User: A phenylalanine near the tip of the target chain, one of an adjacent pair, lies against a nanobody in this complex. The target is the glucose-like IIB component of a Mannheimia PTS system, or possibly one domain of it.

Target sequence: MFFTKHQVKQGGATHPLTKKENSMSNSLTDKALVVIAALGGKENIVDVYSCITRLRVEVKNTQIVEWDKIKSVGALGVVTSGSVIQSIFGSEAEHYRDEIKRILNI

Starting nanobody: QVQLVESGGGLVQAEGSLRLSCLVSGDTSNAVEMGWYRQAPGKQREFVARIDRYGGTAYADSVRGRFTISKDNSKKTLYLQMGSLQPEDTAVYYCRLAGISNYWGQGTQVTVSS

In silico complex, binder last:
Amino acid sequence: MFFTKHQVKQGGATHPLTKKENSMSNSLTDKALVVIAALGGKENIVDVYSCITRLRVEVKNTQIVEWDKIKSVGALGVVTSGSVIQSIFGSEAEHYRDEIKRILNI
Amino acid sequence: QVQLVESGGGLVQAEGSLRLSCLVSGDTSNAVEMGWYRQAPGKQREFVARIDRYGGTAYADSVRGRFTISKDNSKKTLYLQMGSLQPEDTAVYYCRLAGISNYWGQGTQVTVSS
Repeated sequence: MFFTKHQVKQGGATHPLTKKENSMSNSLTDKALVVIAALGGKENIVDVYSCITRLRVEVKNTQIVEWDKIKSVGALGVVTSGSVIQSIFGSEAEHYRDEIKRILNI
Repeated sequence: QVQLVESGGGLVQAEGSLRLSCLVSGDTSNAVEMGWYRQAPGKQREFVARIDRYGGTAYADSVRGRFTISKDNSKKTLYLQMGSLQPEDTAVYYCRLAGISNYWGQGTQVTVSS
């Protein structure tokens, strides 16, 4: 939740876990949300598929895509072929495809 | 479903300061980031600053050290504190919320006179 006031409500130890570690090691869901946003949100996404190493997303407008944000969650590279954004996630590509489709209900 | 309303813009002299606010209403449960962008006449909209839901920030090189992005979770408000303003900072400033859907405010004008 973007406007949540605190971390975990009260345990014996109230000190937060390492925030960077939680952010960067969080679930595939959190990373997939970042990717969806970087692709321009669901309104910009036409189709989601993959090959063995690449997540492939057809978008309506490539100019609003934030390539640096896709790399920030772990893509080795991002390339464009026409309207298709190809994010190089290696072995995780199919997991991103499935999670994005689940989040978008497609 | 999300509404963003910017305020705090205006006319200010060079080297002055302004604080922009962006009030957020609606469901933000899937938001991952908010930020400020700006567009000067005849130019493309450019990134200014962003903050993620864990408080991590990033800035455009042109504003680093002069601008500070922050949020107030209880007021559902994003801020941009702008210091050492220069005429080149003159633009319409837009608030953005990024997530499953991306939302933009209508913008607030900042004019820096020399």

How do the two meet?

Advisor: The target's F2 and F3 rest against the binder's CDR1 and framework, with R53 of CDR2 alongside. Binder V32 and I100 contact a helix bearing target L33, while binder E33 and R96 form salt bridges with target K69 and E66, respectively. Numbering is sequential along each chain, with no antibody scheme. Every structure and outcome here is computed, and none comes from an experiment.

User: The starting design is our baseline. The first mutant combines G99K and I100D in CDR3. G99 grazes target I36, A37 and G41; I100 packs against L33, K42 and I103 and shares a backbone hydrogen bond with K42. What happens?

Advisor: Predicted binding is far weaker, and no reliable pose emerges. Lysine may crowd the helix, and aspartate may be costly in hydrophobic surroundings, but their effects can't be separated.

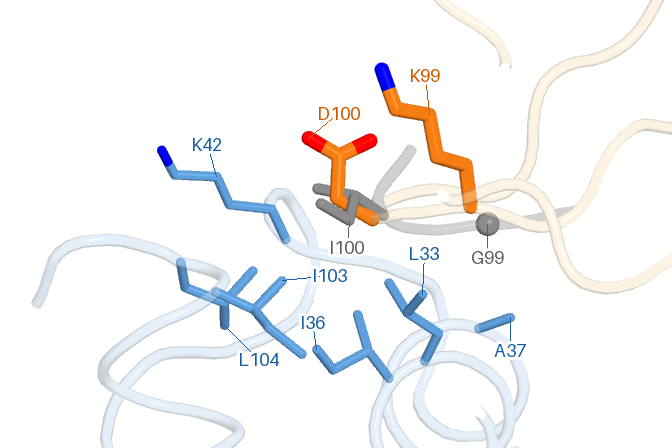
G99K and I100D near target L33, A37, K42 and I103, with old side chains gray, new ones orange and target residues blue. In every panel, a dashed line is a polar contact in that particular model; the description keeps to bonds found in a majority of the models.

User: What about G99R with S29G, where S29 of CDR1 touches target M1?

Advisor: This mutant is predicted to bind much more weakly, again without a dependable pose. Position 99 is a suspect, since both mutants put a long side chain where there was none.

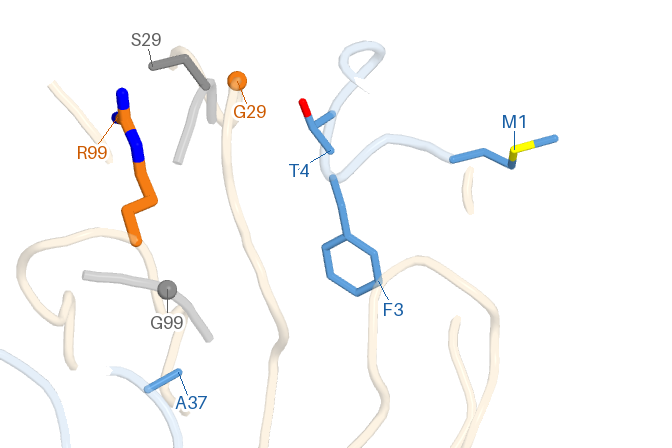
G99R and S29G with target M1, F3, T4 and A37.

User: And S29R with G99E, at those same positions facing M1 and the helix?

Advisor: Predicted affinity is far lower, and the pose is uncertain. Either charge at 99 accompanies a large loss, which suggests a problem of space or backbone shape, though each mutant carries a second swap.

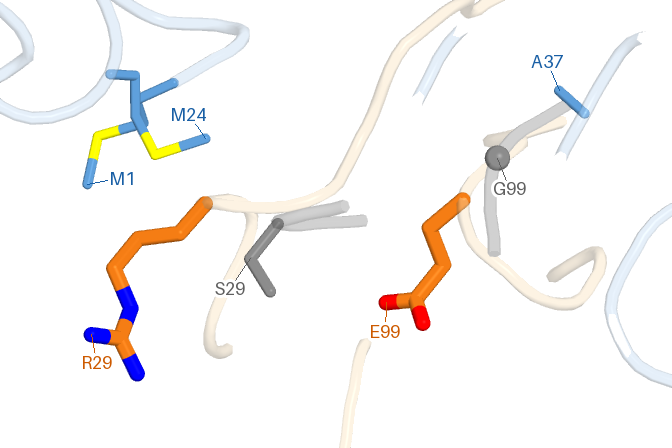
S29R and G99E with target M1, M24 and A37.

User: Binder S101 hydrogen-bonds to target E43. What does S101H do?

Advisor: Predicted binding is essentially unchanged, so serine stays. Histidine keeps the hydrogen bond and packs against K42 and E43, while binder I100 loses its packing on K42. Contacts gained and lost around the interface may roughly cancel.

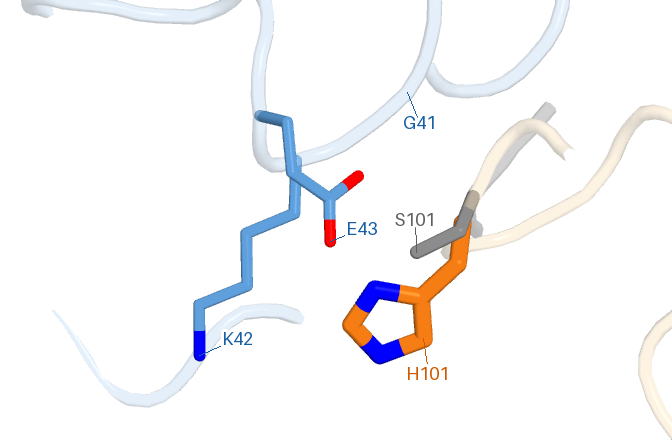
S101H beside target G41, K42 and E43.

User: What if S101E replaces that same partner of E43?

Advisor: Predicted binding is reduced. Glutamate makes no lasting target contact. Unlike serine or histidine, it normally can't donate a hydrogen bond, and its negative charge probably repels E43.

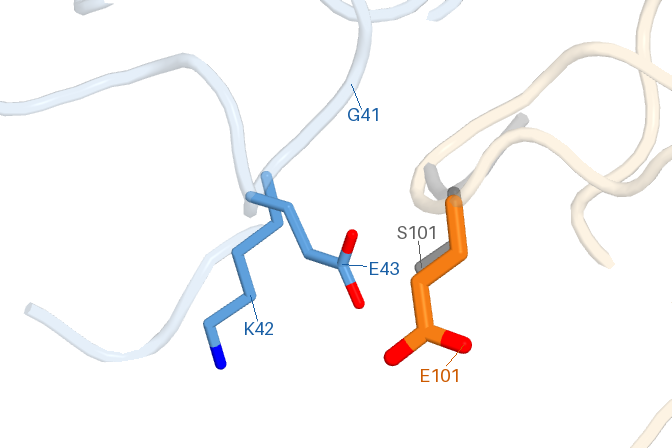
S101E beside target G41, K42 and E43.

User: In CDR2, R50 sits near target K69, another positive charge. How does R50Y fare?

Advisor: It is predicted to bind more tightly and becomes the baseline. Tyrosine packs against K69, and binder R96 gains a hydrogen bond to the backbone of target A37. The swap likely relieves repulsion while giving the lysine's hydrocarbon stem a flat ring to lie on.

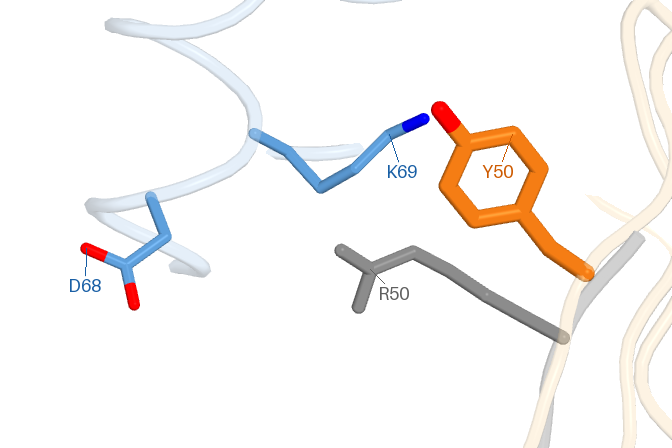
R50Y near target D68 and K69.

User: Next is G99P alone. The glycine lightly brushes target L33, I36, A37 and G41.

Advisor: Predicted binding is much weaker, with no trustworthy pose. Here position 99 is isolated as the cause. Glycine probably permits a close approach or a backbone bend that proline, and perhaps the charged residues, cannot match.

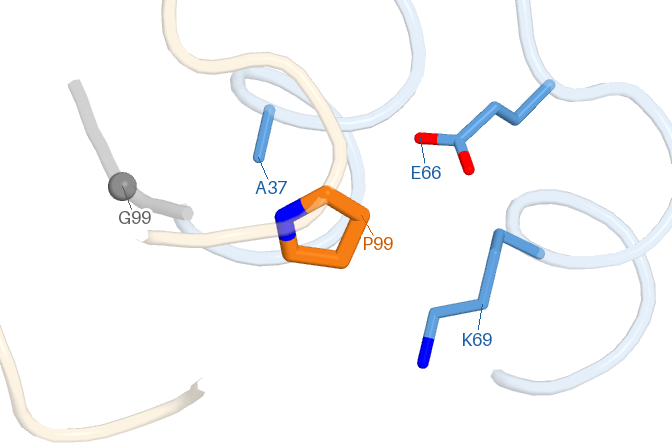
G99P laid onto the earlier design's pose, with target A37, E66 and K69.

User: How about Y54M with S101G? Y54 of CDR2 only skims target D30, and S101 has its hydrogen bond to E43.

Advisor: The pair is expected to be a far weaker binder, and its placement is unresolved. Glycine removes the hydroxyl that bonds to E43 and may loosen CDR3, while methionine removes an aromatic ring. Either could matter.

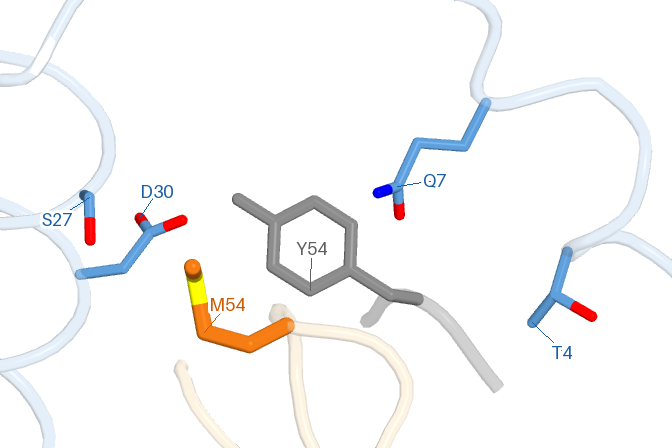
Y54M laid onto the earlier design's pose, with target T4, Q7, S27 and D30.

User: Y50 now lies against target K69. What does Y50N give?

Advisor: Predicted affinity is lower. Asparagine hardly reaches K69, and binder V32 loses its packing on V34. A neutral residue at 50 apparently isn't enough to match tyrosine.

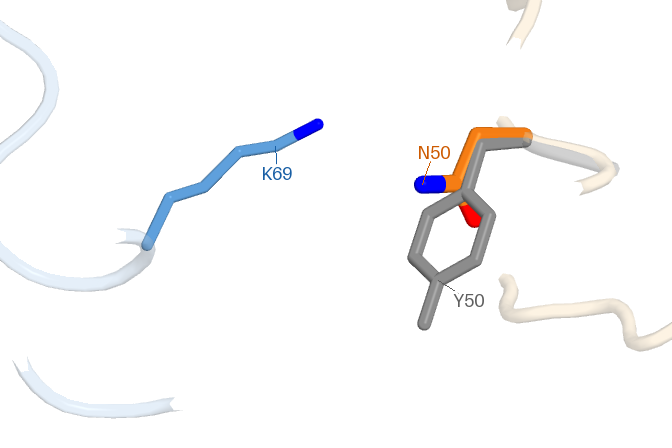
Y50N near target K69, with the old binder laid onto the new pose.

User: Then Y50M with I100T, changing the ring on K69 and the isoleucine on L33, K42 and I103?

Advisor: Predicted binding is weaker. Methionine only grazes K69. Threonine keeps the backbone bond to K42 and touches L104, but gives up the isoleucine's packing. Both losses plausibly contribute.

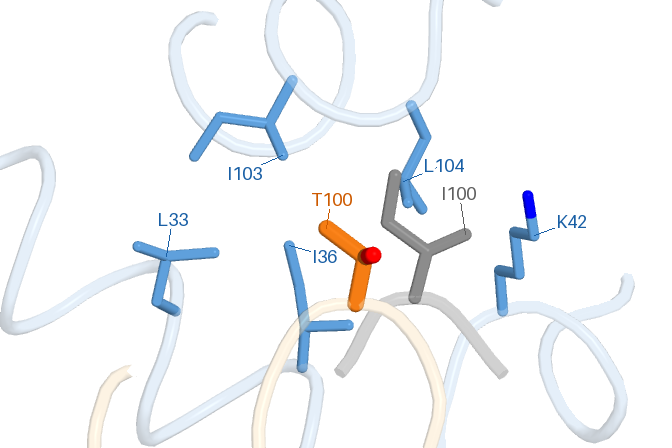
I100T among target L33, I36, K42, I103 and L104.

User: Binder V32 rests on target L33 and V34. What comes of V32L?

Advisor: Predicted affinity falls sharply. Leucine still contacts both residues, but the binder shifts position. That suggests a snug spot where a longer side chain displaces the rest of the interface.

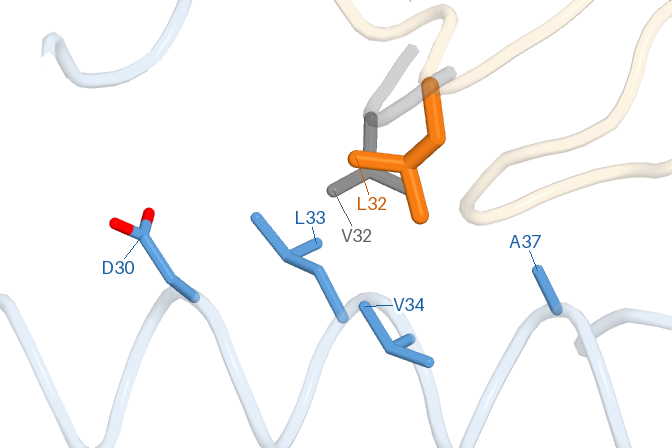
V32L facing target D30, L33, V34 and A37.

User: And Y50L, in place of the tyrosine against K69?

Advisor: The mutant is predicted to bind more weakly. Leucine makes only glancing contact with K69, as asparagine and methionine do. The ring's reach and broad face seem to matter more than hydrophobicity alone.

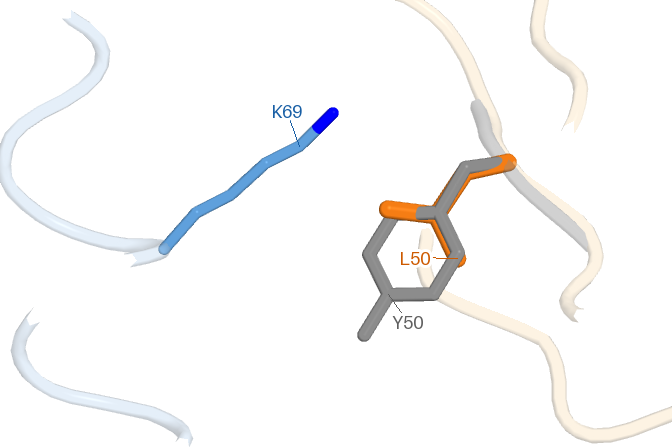
Y50L near target K69, with the old binder laid onto the new pose.

User: What about I100M alone, where isoleucine meets target L33, K42 and I103?

Advisor: Predicted binding is greatly reduced. Methionine retains the backbone bond and packs against K42, I103 and L104, but leaves L33. Threonine also loses L33, so isoleucine's branched hydrophobic shape may be what fits, though the contacts don't fully explain so large a drop.

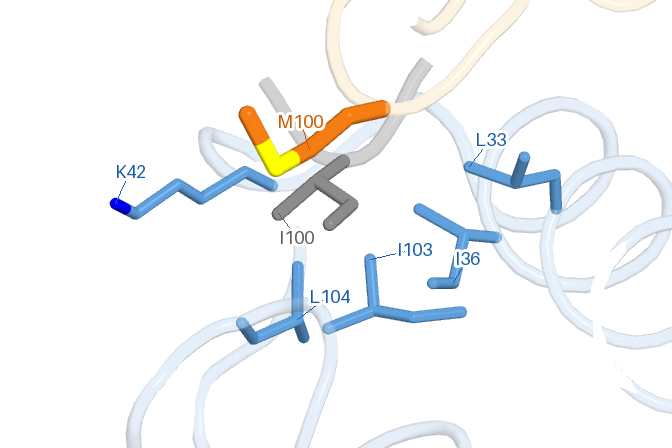
I100M among target L33, I36, K42, I103 and L104.

User: G55 in CDR2 has no persistent target contact. What does G55V do?

Advisor: It is expected to be a much weaker binder. Valine just brushes target S72, and the pose moves, bringing binder Y54 onto K31 and taking N102 off A37. Glycine may support a CDR2 turn that valine distorts.

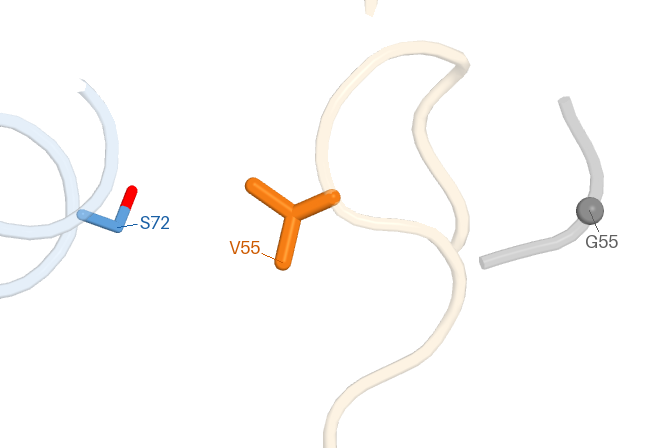
G55V near target S72, with the old binder laid onto the new pose.

User: Next come Y54W and A58K together. Y54 skims target D30, and A58 makes no regular contact.

Advisor: Predicted binding is improved, and both swaps enter the baseline. Tryptophan packs against D30 and V34, while K58 finds no steady partner. Binder K71 gains a hydrogen bond to the backbone of F2, though some contacts with A37 and E66 go. The larger ring covering more helix is a plausible explanation, but neither swap appears alone.

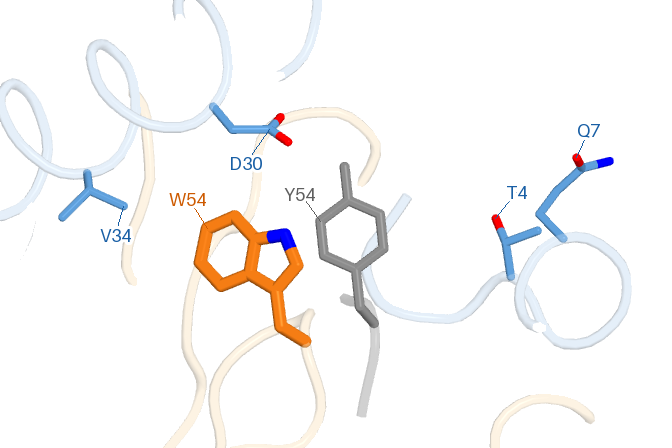
Y54W with target T4, Q7, D30 and V34.

User: In this baseline, N30 of CDR1 packs against target L33. How does N30L compare?

Advisor: Predicted affinity is lower. Leucine touches L33 too, so the contacts offer no explanation. Asparagine might help shape CDR1.

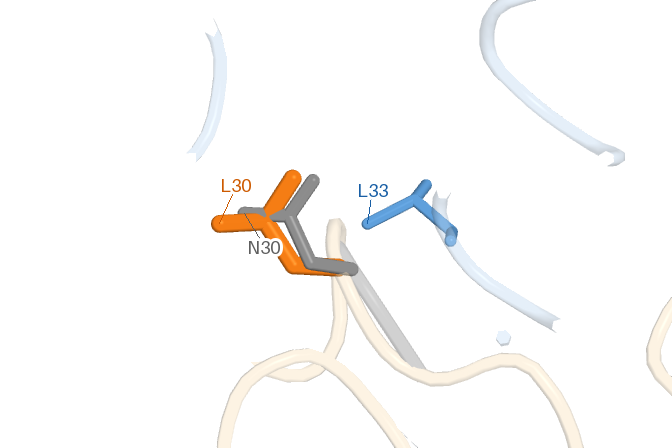
N30L beside target L33.

User: What about V32A, at the valine on L33 and V34?

Advisor: This one is predicted to bind more weakly. Alanine keeps V34 but loses L33. With leucine apparently too large and alanine too small, valine looks like the size that fits.

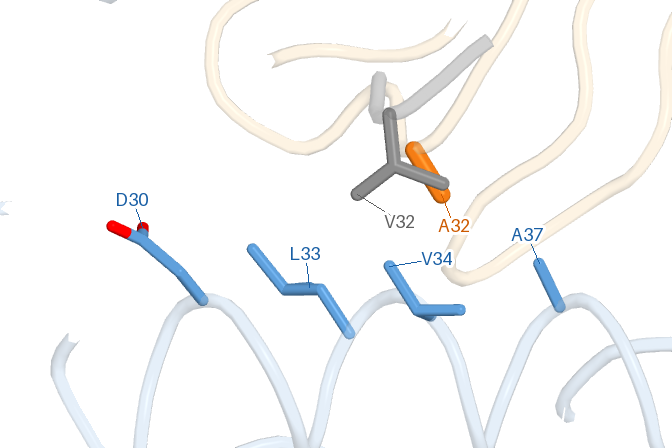
V32A facing target D30, L33, V34 and A37.

User: And A31I with E33M? Binder A31 packs on F2; binder E33 forms a salt bridge with K69 but lies near the like-charged E66.

Advisor: Predicted binding is reduced. Isoleucine scarcely touches F2, and binder K71 loses its bond to the F2 backbone. Methionine packs against A37, A38 and K69, and binder D52 takes up a salt bridge with K69. These gains may not repay the losses, but neither swap can be singled out.

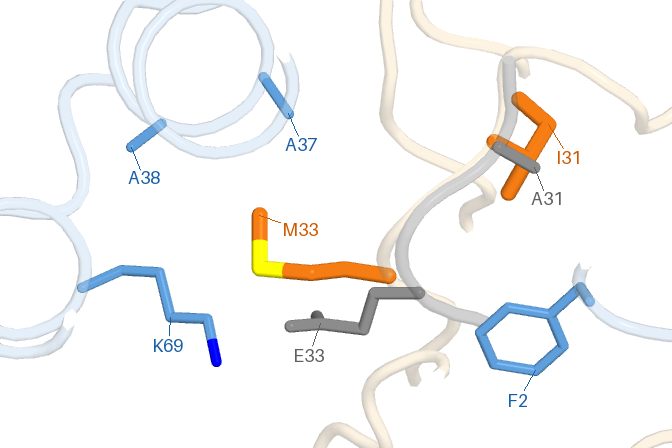
A31I and E33M with target F2, A37, A38 and K69.

User: N102 in CDR3 hydrogen-bonds to the backbone of target A37. What does N102I do?

Advisor: Predicted binding is stronger, and the swap is kept. Isoleucine gives up that bond and lies against G40 and G41, whose lack of side chains probably lets a nonpolar group settle close. Target F2 and F3 also trade partners, with binder V24 now on F2 and A31 and R53 on F3, so the gain may not be purely local.

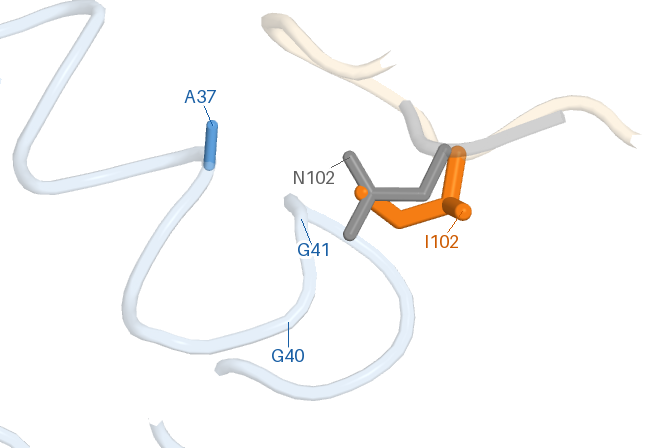
N102I beside target A37, G40 and G41.

User: Which design comes out best overall?

Advisor: The one carrying R50Y, Y54W, A58K and N102I. It is predicted to bind far more tightly than the start, and its interface is modelled with confidence.

Final sequence: QVQLVESGGGLVQAEGSLRLSCLVSGDTSNAVEMGWYRQAPGKQREFVAYIDRWGGTKYADSVRGRFTISKDNSKKTLYLQMGSLQPEDTAVYYCRLAGISIYWGQGTQVTVSS

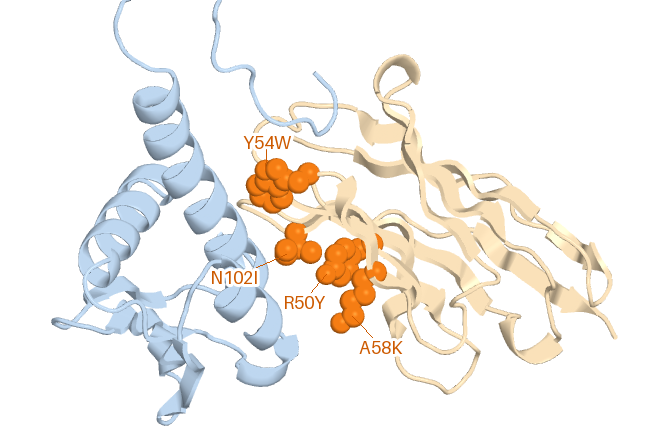
The final complex, with the target pale blue, the binder pale orange and side chains that differ from the start as orange spheres.

User: So what does this target want from a binder?

Advisor: The predictions favor closely fitted hydrophobic contacts: binder V32 on target L33 and V34, I100 on L33, K42 and I103, and I102 over G40 and G41. They favor an aromatic ring at 50 against K69 and, less certainly, tryptophan at 54 over D30 and V34. Position 101 suits a hydrogen-bond donor for E43, either serine or histidine.

The best design also retains salt bridges from binder E33 to K69 and from R53 to D30, keeps N30 beside L33, and cradles the target's F2 and F3 with CDR1 and framework residues, including M34.

The predictions argue against replacing the glycines at 55 and 99, resizing V32, reshaping I100, or placing like charges opposite target K69 and E43.